# Tuning an antibody against a Leptospiraceae cytochrome c protein

The target, a cytochrome c domain-containing protein from Leptospiraceae (possibly a single domain of it): MKYLLAMPFVLLLSCTSAQVKTKDDARAAEIWLAACSFCHGVDGKPPAEWADKGMRKFGTFGMKMGFFFGGDKMRAGIARTIAEGKGTEMRPFKGHLTDAEIAALVRHIESL

The starting antibody Fv: VH: EVQLVESGGGLVKPGGSLKLSCAASGFDFDDYAMSWVRQTPEKRLELVAHISDDSSYTYYPDTVKGRFTISRDNAKNTLYLQMSSLKSEDTAMYYCTRLAFPLGHPAYWGQGTTLTVSS VL: DIVMTQSHKFMSTSVGDRVSITCKASQDISHWLAWYQQRPGQSPKLLIYSASRRHTGVPDRFTGSGSGTDFTFTISSVQAEDLAVYYCQQYWSYPYTFGGGTKLEIK

Folding the sequences together gives this model.
């Protein structure tokens, strides 16, 4: 006799992080496609031209572990890179994108 | 249709003050960063002031920093430029611009309003 | 500030000709460049963004090319209404800066 008492409580875990669908999250997807994907790729996998120049892949296991262990330190570091740029490789977005839009972009990158 | 209509230009003496307005219509004003760009009598174009969609960032080049203040009222779909300590070199046509989202170049321009600073 | 240089202030051409206008940036700006047309008595109008992409409604005869520091704007077959001043503009970093303009005259 196989009685598996399935507990329905597991179904509620997915609601907490989805409570905020902000204008900035919708805009982050638009920003990514229009301003970022040329170099970083739509899925975070750079096109060959940029990969040959050493453009980092996103959505890798290493990055997921970085988010897991680094938490808000890693998120803050990515936000600073977006805001301040990186030498001649990436333009600064501070002043063009708001802090809220940059934070939403960091969430977008984390989701890749 | 995107429409930007500047007003408030005129003749001002050096050291004077003037406030420009830009009425926006045909788009969701609070989704776009805005700038003032001026064109000198020599036809040079230069950024004068920039403001993010939520006013959390402003930028001024050194030529106007401390003298000009950009602001916006998103409830009224209006952009402003408060100018003070005006100099003769501030004489120009002043354009209201809507920046492209998300790339950030001036994509739509109003017809302009003229400021003349003269004794 | 990033200096944008358009070496030719004036250019003269005829209807049907191909004309190219150049723009040079004082530093690498990748593809963060736009081209504007200002006809007599009008405000500037965006033609090209991201160095090579046409803005909505811009005719195919207008093209842009280049990246880094050297950029070219080309009209493949000049029309009478193309009498204007053409400006390049970088939007890599603040302040956004414009070239000095190139006035195209149609014979």
């Amino acid at each position: 006799m196989k009685y598996l008492l399935a507990m329905p409580f597991v179904l509620l875990l997915s609601c907490t992080s989805a409570q905020v669908k902000t204008k900035d999250d919708a805009r982050a997807a638009e920003i990514w496609l229009a301003a970022c994907s040329f170099c970083h790729g739509v899925d975070g996998k750079p096109p060959a031209e940029w990969a040959d120049k050493g453009m980092r892949k996103f959505g890798t296991f290493g990055m997921k572990m970085g988010f897991f262990f680094g938490g808000d330190k890693m998120r803050a570091g990515i936000a600073r890179t977006i805001a301040e740029g990186k030498g001649t490789e990436m333009r600064p977005f501070k002043g063009h994108l708001t802090d809220a839009e940059i934070a939403a972009l960091v969430r977008h990158i984390e989701s890749l | 249709e995107v429409q930007l209509v500047e007003s408030g230009g005129g003749l001002v003496k050096p050291g004077g003050s003037l406030k420009l307005s830009c009425a926006a219509s045909g788009f969701d004003f609070d989704d776009y960063a805005m700038s003032w760009v001026r064109q000198t009598p020599e036809k040079r174009l230069e950024l004068v002031a920039h403001i993010s969609d939520d006013s959390s960032y402003t930028y001024y080049p050194d030529t106007v920093k401390g003298r000009f203040t950009i602001s916006r009222d998103n409830a009224k779909n209006t952009l402003y430029l408060q100018m003070s300590s005006l100099k003769s070199e501030d004489t120009a046509m002043y354009y209201c611009t809507r920046l492209a989202f998300p790339l950030g170049h001036p994509a739509y321009w109003g017809q302009g309003t003229t400021l003349t600073v003269s004794s | 500030d990033i200096v944008m240089t358009q070496s030719h202030k004036f250019m003269s051409t005829s209807v049907g000709d191909r004309v190219s206008i150049t723009c040079k940036a004082s530093q690498d700006i990748s593809h963060w460049l736009a081209w504007y047309q200002q006809r007599p008595g009008q405000s500037p109008k965006l033609l090209i963004y991201s160095a090579s992409r046409r803005h909505t409604g811009v005719p195919d005869r207008f093209t842009g090319s280049g990246s880094g520091t050297d950029f070219t704007f080309t009209i493949s077959s000049v029309q009478a209404e193309d009498l204007a001043v053409y400006y390049c503009q970088q939007y890599w970093s603040y302040p956004y800066t414009f070239g000095g303009g190139t006035k195209l005259e149609i014979k």

The site combined a helical surface, including K23, D24, R27, E30, I31, A34, A35 and E101, with a loop region from G87 to T98. The heavy chain mostly faced the helices, and the light chain mostly the loop. Numbering runs sequentially along each chain rather than following an antibody scheme.

Every structure here was modelled, and every verdict on binding came from a prediction, not a measurement. Each step was built on and compared with the template, meaning the best design up to that point.

## Around the rim of the site

Step 1 swapped light-chain Y to Q at position 94, and the predicted effect was neutral. This CDR-L3 tyrosine had rested on target G95 and H96 and hydrogen-bonded to the G95 backbone. Glutamine only touched G95, and heavy-chain H50 and L103 lost their hydrogen bonds to the loop. The contacts did not explain why those losses cost so little. The template was unchanged.

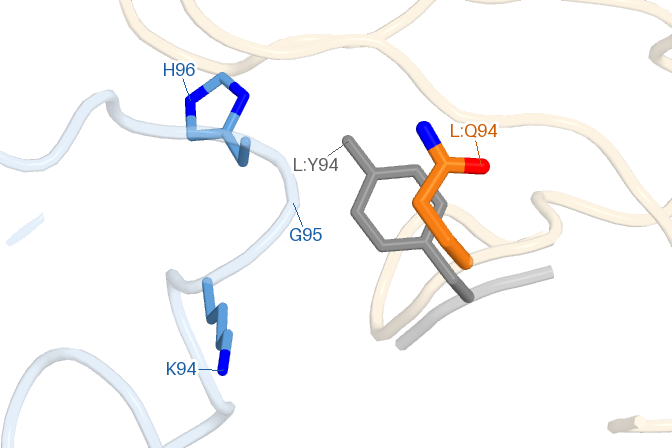
Light-chain Y to Q at position 94 beside target K94, G95 and H96, with the old side chain gray, the new one orange and target residues blue. Here and below, any dashes link polar atoms that lie close in one sampled model; only those that persist from model to model count as bonds in the text.

In step 2, heavy-chain D to S at position 30 performed on par with the template in silico. The backbone of this CDR-H1 aspartate had hydrogen-bonded to target K23, whereas serine made no lasting contact. That bond appeared dispensable, and the swap was not kept.

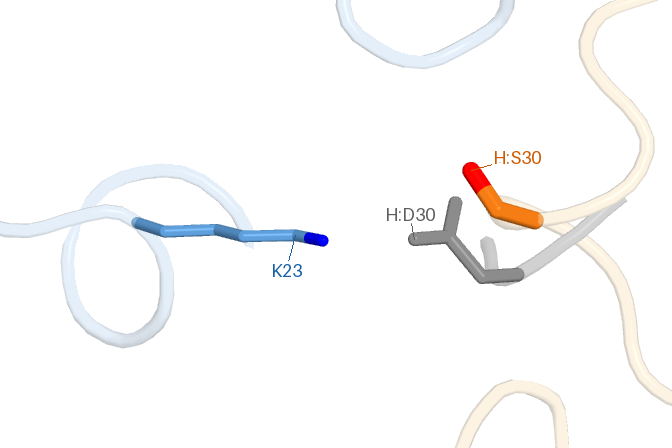
Heavy-chain D to S at position 30, near target K23.

Step 3, light-chain H to I at position 31, also made no real predicted difference. Both side chains lay against target F38 from CDR-L1, suggesting that this contact did not depend on histidine's polar ring. Histidine stayed.

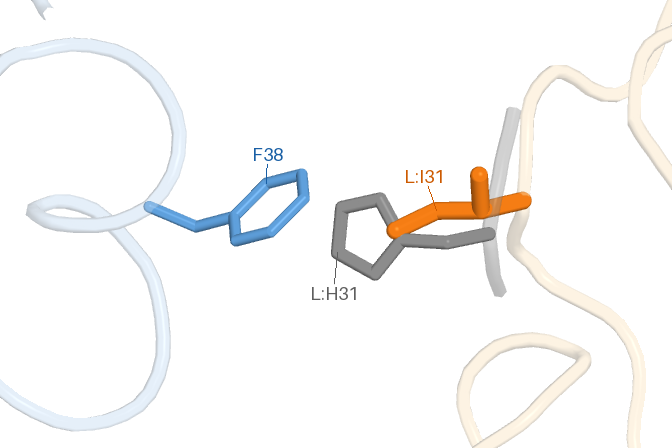
Light-chain H to I at position 31, with target F38.

## CDR-H3 and CDR-L1

Step 4 changed heavy-chain F to V at position 101 and underperformed in silico. From CDR-H3, the phenylalanine had covered target R27, E30 and I31. A broad ring can lie across both an isoleucine and the hydrocarbon stems of charged residues, and valine was probably too small to do so. The variant could not be placed reliably on the target and was dropped.

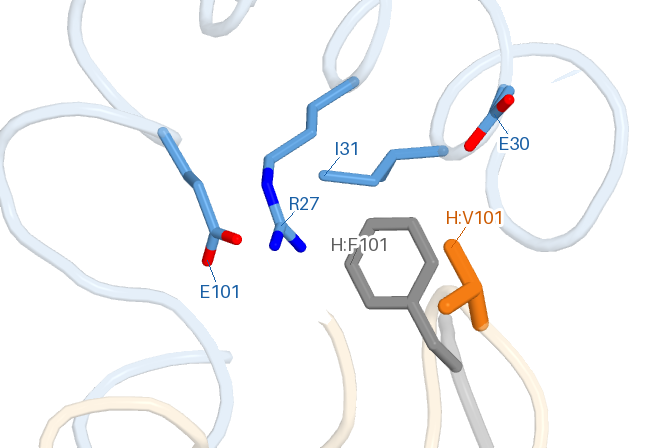
Heavy-chain F to V at position 101, with target R27, E30, I31 and E101.

For step 5, light-chain W to F at position 32, the predicted effect was negative. This CDR-L1 tryptophan had touched target A35, R91 and F93. The smaller ring may have covered less of the arginine, although the modelled complex was too uncertain to tell. Tryptophan remained.

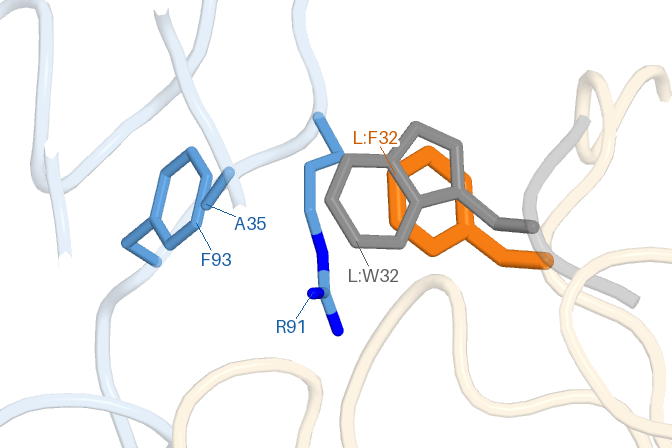
Light-chain W to F at position 32, with target A35, R91 and F93.

## The heavy chain along the helices

Step 6 swapped heavy-chain D to Y at position 53, and the result outperformed the template in silico. In CDR-H2, aspartate had formed a salt bridge with target R27 but also sat near the like charge of target E101. Tyrosine lay against K23, R27 and E101 and hydrogen-bonded to D24. A large, neutral side chain plausibly suited this patch of mixed charges, even though heavy-chain D31 also lost its salt bridge to R27. This became the template.

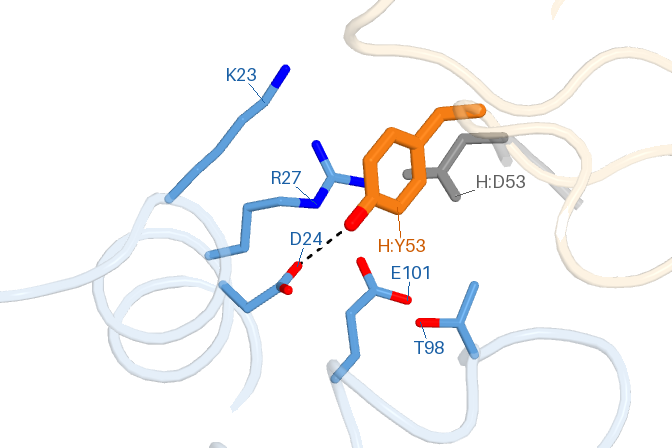
Heavy-chain D to Y at position 53, among target K23, D24, R27, T98 and E101.

Step 7 tried heavy-chain F to Q at position 101, with a strongly negative predicted effect. No dependable binding pose emerged. A flexible, polar amide was presumably a poor substitute for the ring over target R27, E30 and I31, and the swap was discarded.

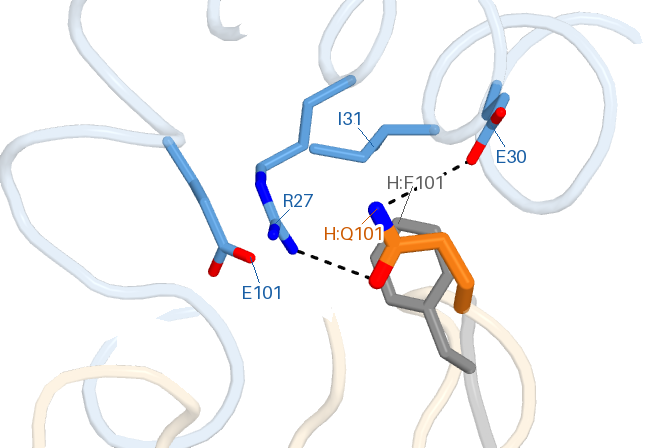
Heavy-chain F to Q at position 101, facing target R27, E30, I31 and E101.

With heavy-chain Y to R at position 53, step 8 came out level in silico. Arginine gave up tyrosine's packing and its bond to target D24, forming a salt bridge with E101 while approaching the like-charged R27. Heavy-chain F101 gained contact with target L97 and E101, but heavy-chain D31 lost its links to K23 and R27. Gains and losses seemed to cancel, so tyrosine stayed.

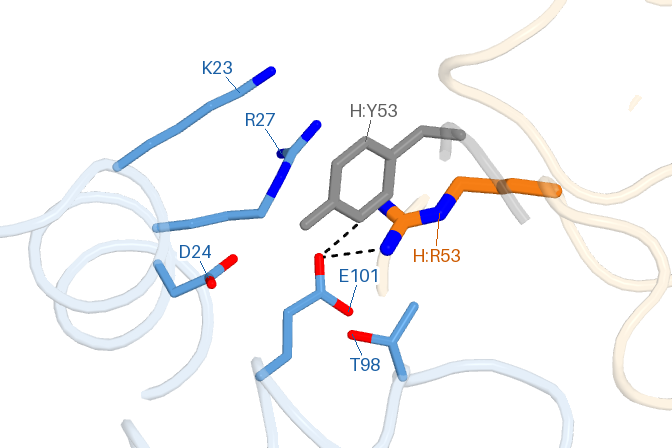
Heavy-chain Y to R at position 53, with target K23, D24, R27, T98 and E101.

In step 9, heavy-chain F to I at position 101 underperformed by a wide margin in silico. The contacts with target R27, E30 and I31 gave way to an unreliable pose. Since isoleucine is also hydrophobic, phenylalanine's size and flat shape likely mattered too. The template stood.

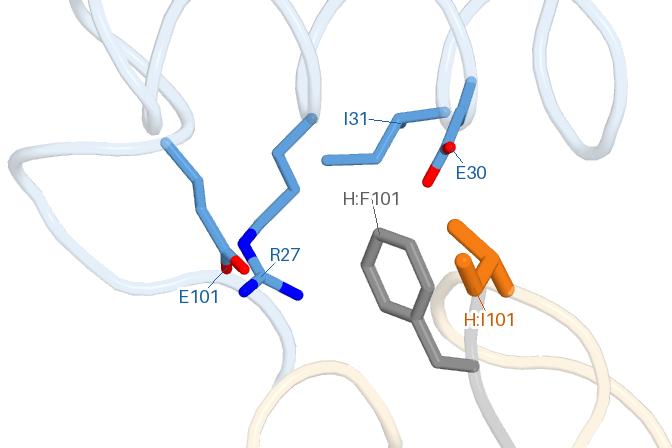
Heavy-chain F to I at position 101, beside target R27, E30, I31 and E101.

Step 10 combined three heavy-chain swaps: H to Q at position 50, S to G at position 56 and F to Y at position 101. The predicted effect was strongly negative. H50 had hydrogen-bonded to the target G95 backbone, S56 had grazed target T98, and F101 had covered the helix. The variant had no trustworthy pose and was set aside. Burying a new hydroxyl at 101 could have been costly, but the three swaps could not be separated.

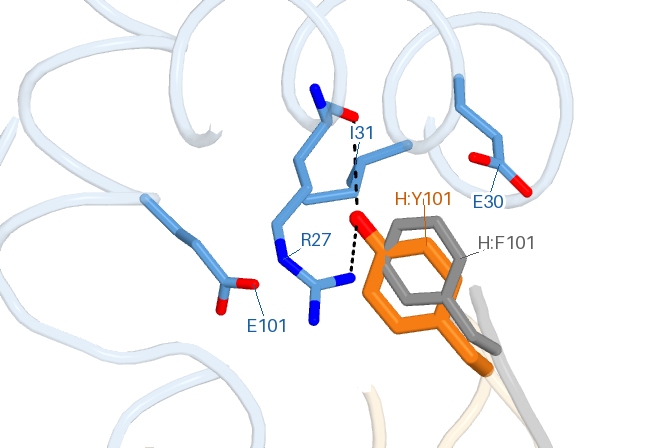
Heavy-chain F to Y at position 101, with target R27, E30, I31 and E101.

## CDR-L3 and the target loop

Step 11 paired heavy-chain F to L at position 101 with light-chain Y to I at position 91 and W to L at position 92. It underperformed heavily in silico. Both light-chain residues had made backbone hydrogen bonds with target R91, and W92 had also lain along M90, R91 and P92. Replacing three rings with smaller side chains probably thinned both halves of the interface, though the uncertain pose singled out none. Nothing was carried forward.

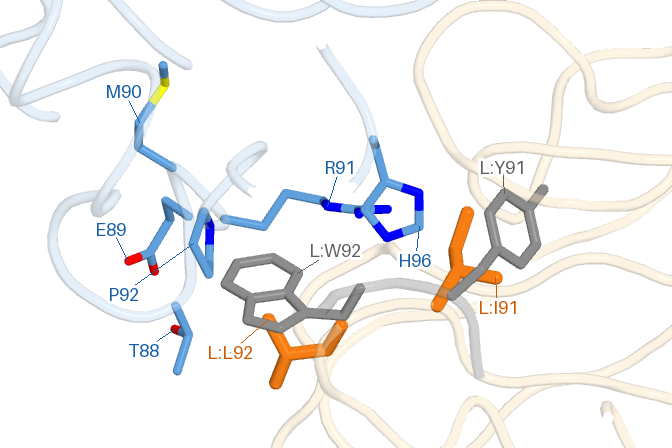
Light-chain W to L at position 92 and Y to I at position 91, with target T88, E89, M90, R91, P92 and H96.

For step 12, light-chain Y to F at position 94, the predicted effect was positive. In this template, the tyrosine no longer hydrogen-bonded to target G95, and phenylalanine preserved its packing on G95 and H96. Backbone hydrogen bonds appeared between heavy-chain L103 and target R91, and between light-chain W92 and target H96. Shedding an unused hydroxyl may have let the loops settle together. The swap joined the template.

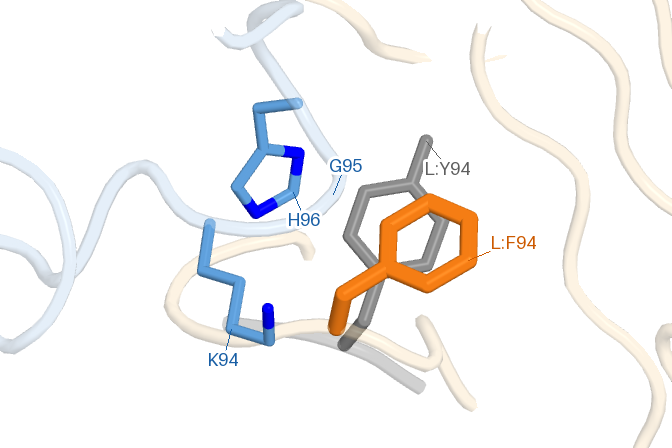
Light-chain Y to F at position 94, against target K94, G95 and H96.

Step 13 made heavy-chain H to Y at position 105, along with light-chain W to M at position 92 and F to Y at position 94. This underperformed markedly in silico. Neither residue at 105 held a steady contact, and both rings at 94 touched target G95 and H96. Methionine kept only R91, where tryptophan had also reached T88, M90, P92 and H96. That shrinkage was a plausible cause, but the set also undid the previous step's swap. It was dropped.

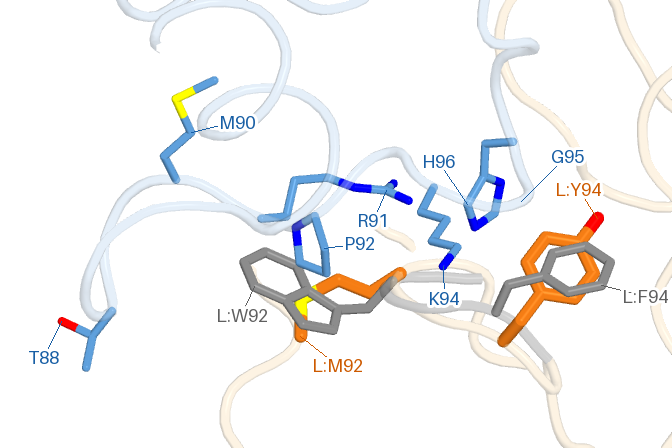
Light-chain W to M at position 92 and F to Y at position 94, along target T88, M90, R91, P92, K94, G95 and H96.

## Around target K23 and R27

Step 14 changed heavy-chain D to V at position 30, D to E at position 31 and F to M at position 101. Its predicted effect was sharply negative. Valine lost the backbone bond to target K23. Glutamate only brushed R27, without D31's salt bridge to K23 or backbone bond to R27. Methionine skimmed R27 and H96 instead of covering the helix. The heavy chain's hold seemed to loosen at several points together, and the template was retained.

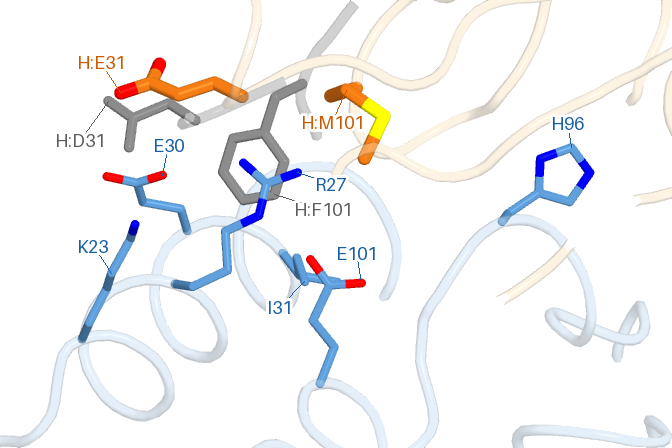
Heavy-chain F to M at position 101 and D to E at position 31, with target K23, R27, E30, I31, H96 and E101.

Step 15 reverted heavy-chain Y to D at position 53 and greatly underperformed in silico. The salt bridge to target R27 returned, as did the like-charge encounter with target E101, while tyrosine's packing and its bond to D24 disappeared. As both tyrosine and arginine had fared better here, the position seemed to favor a longer side chain with no negative charge. Tyrosine stayed.

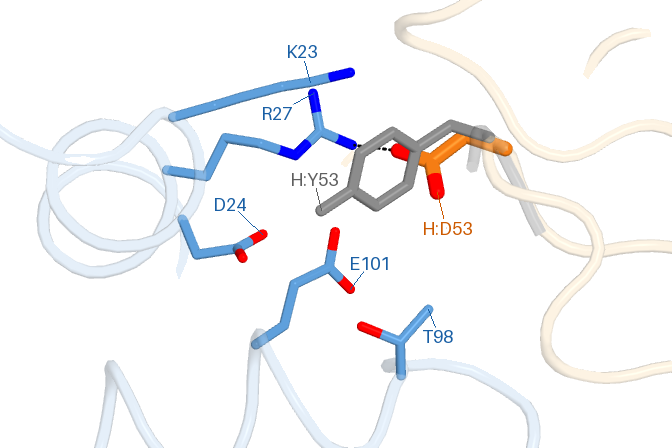
Heavy-chain Y to D at position 53, near target K23, D24, R27, T98 and E101.

Step 16 brought together heavy-chain D to F at position 30, heavy-chain A to S at position 100 and light-chain D to S at position 28. It outperformed the template in silico. Phenylalanine packed against target K23 in place of a backbone bond, and heavy-chain Y53 gained contact with that lysine too. Position 100 still had no steady contact, while light-chain S28 touched target T88 as aspartate had. Covering the lysine's stem may have helped, but no swap was tested alone. All three entered the template.

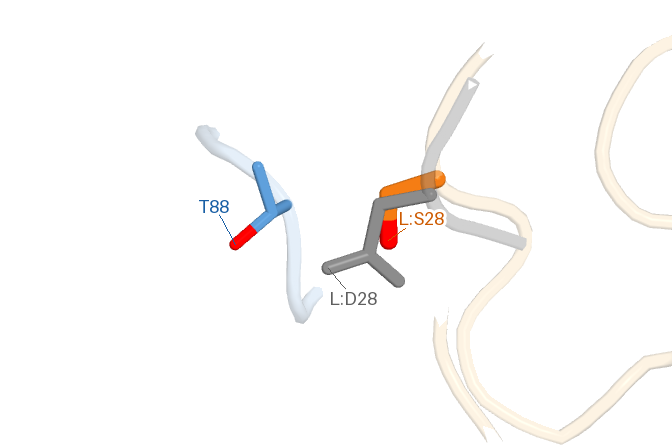
Light-chain D to S at position 28, next to target T88.

Step 17 applied heavy-chain F to Q at position 101 to this template, and the predicted effect was strongly negative. Glutamine kept contact with target R27 but lost E30 and I31, and neighboring heavy-chain P102 also let go of E30. This supported the idea that the ring was needed to span the helix. The swap was not kept.

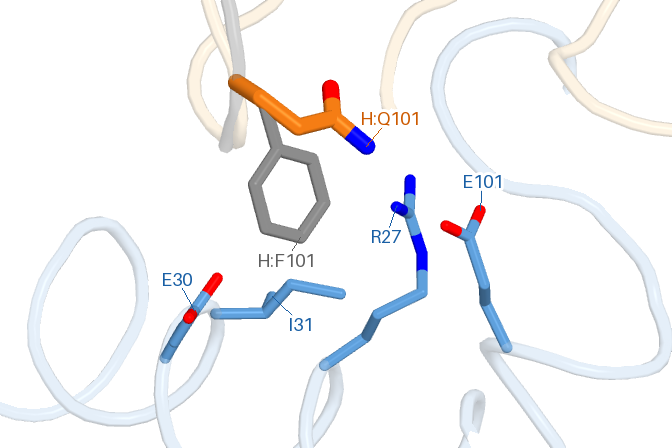
Heavy-chain F to Q at position 101, shown with target R27, E30, I31 and E101.

## What this target wants

The best design came from step 16. It carried heavy-chain F30, Y53 and S100 and light-chain S28 and F94, and it far outperformed the start in silico, with a confidently modelled interface.

Its sequences: VH: EVQLVESGGGLVKPGGSLKLSCAASGFDFFDYAMSWVRQTPEKRLELVAHISYDSSYTYYPDTVKGRFTISRDNAKNTLYLQMSSLKSEDTAMYYCTRLSFPLGHPAYWGQGTTLTVSS VL: DIVMTQSHKFMSTSVGDRVSITCKASQSISHWLAWYQQRPGQSPKLLIYSASRRHTGVPDRFTGSGSGTDFTFTISSVQAEDLAVYYCQQYWSFPYTFGGGTKLEIK

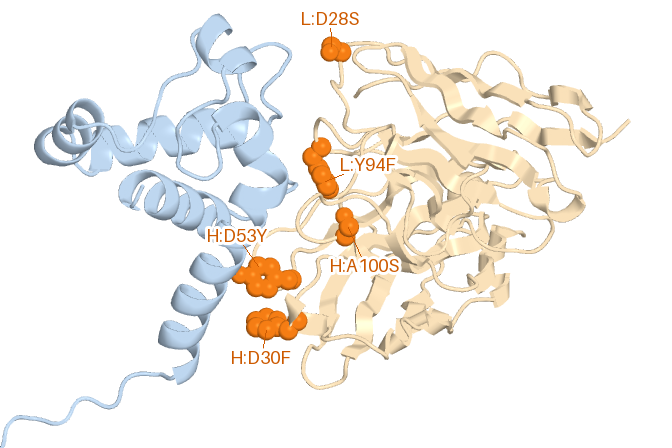
The whole final complex, with the target pale blue, the binder pale orange and side chains that differ from the start as orange spheres.

On the helices, the predictions favored phenylalanine at heavy-chain 101, spanning target R27, E30 and I31, with heavy-chain P102 and L103 extending the nonpolar cover to A34 and A35. Heavy-chain 53 suited tyrosine among the mixed charges, with arginine comparable. Heavy-chain D31 supplied a salt bridge to target K23, while its neighbor at 30 tolerated serine or, in combination, phenylalanine.

On the loop, the predictions favored light-chain tryptophan at 32 against target R91, and phenylalanine at 94 against G95 and H96. Light-chain W92 lay along target T88 to P92 and, with light-chain Y91, made backbone bonds to the loop, though both were only ever swapped in groups.

The predictions argued against aspartate at heavy-chain 53, a smaller ring at light-chain 32 and, above all, replacing heavy-chain F101 with a branched or polar side chain.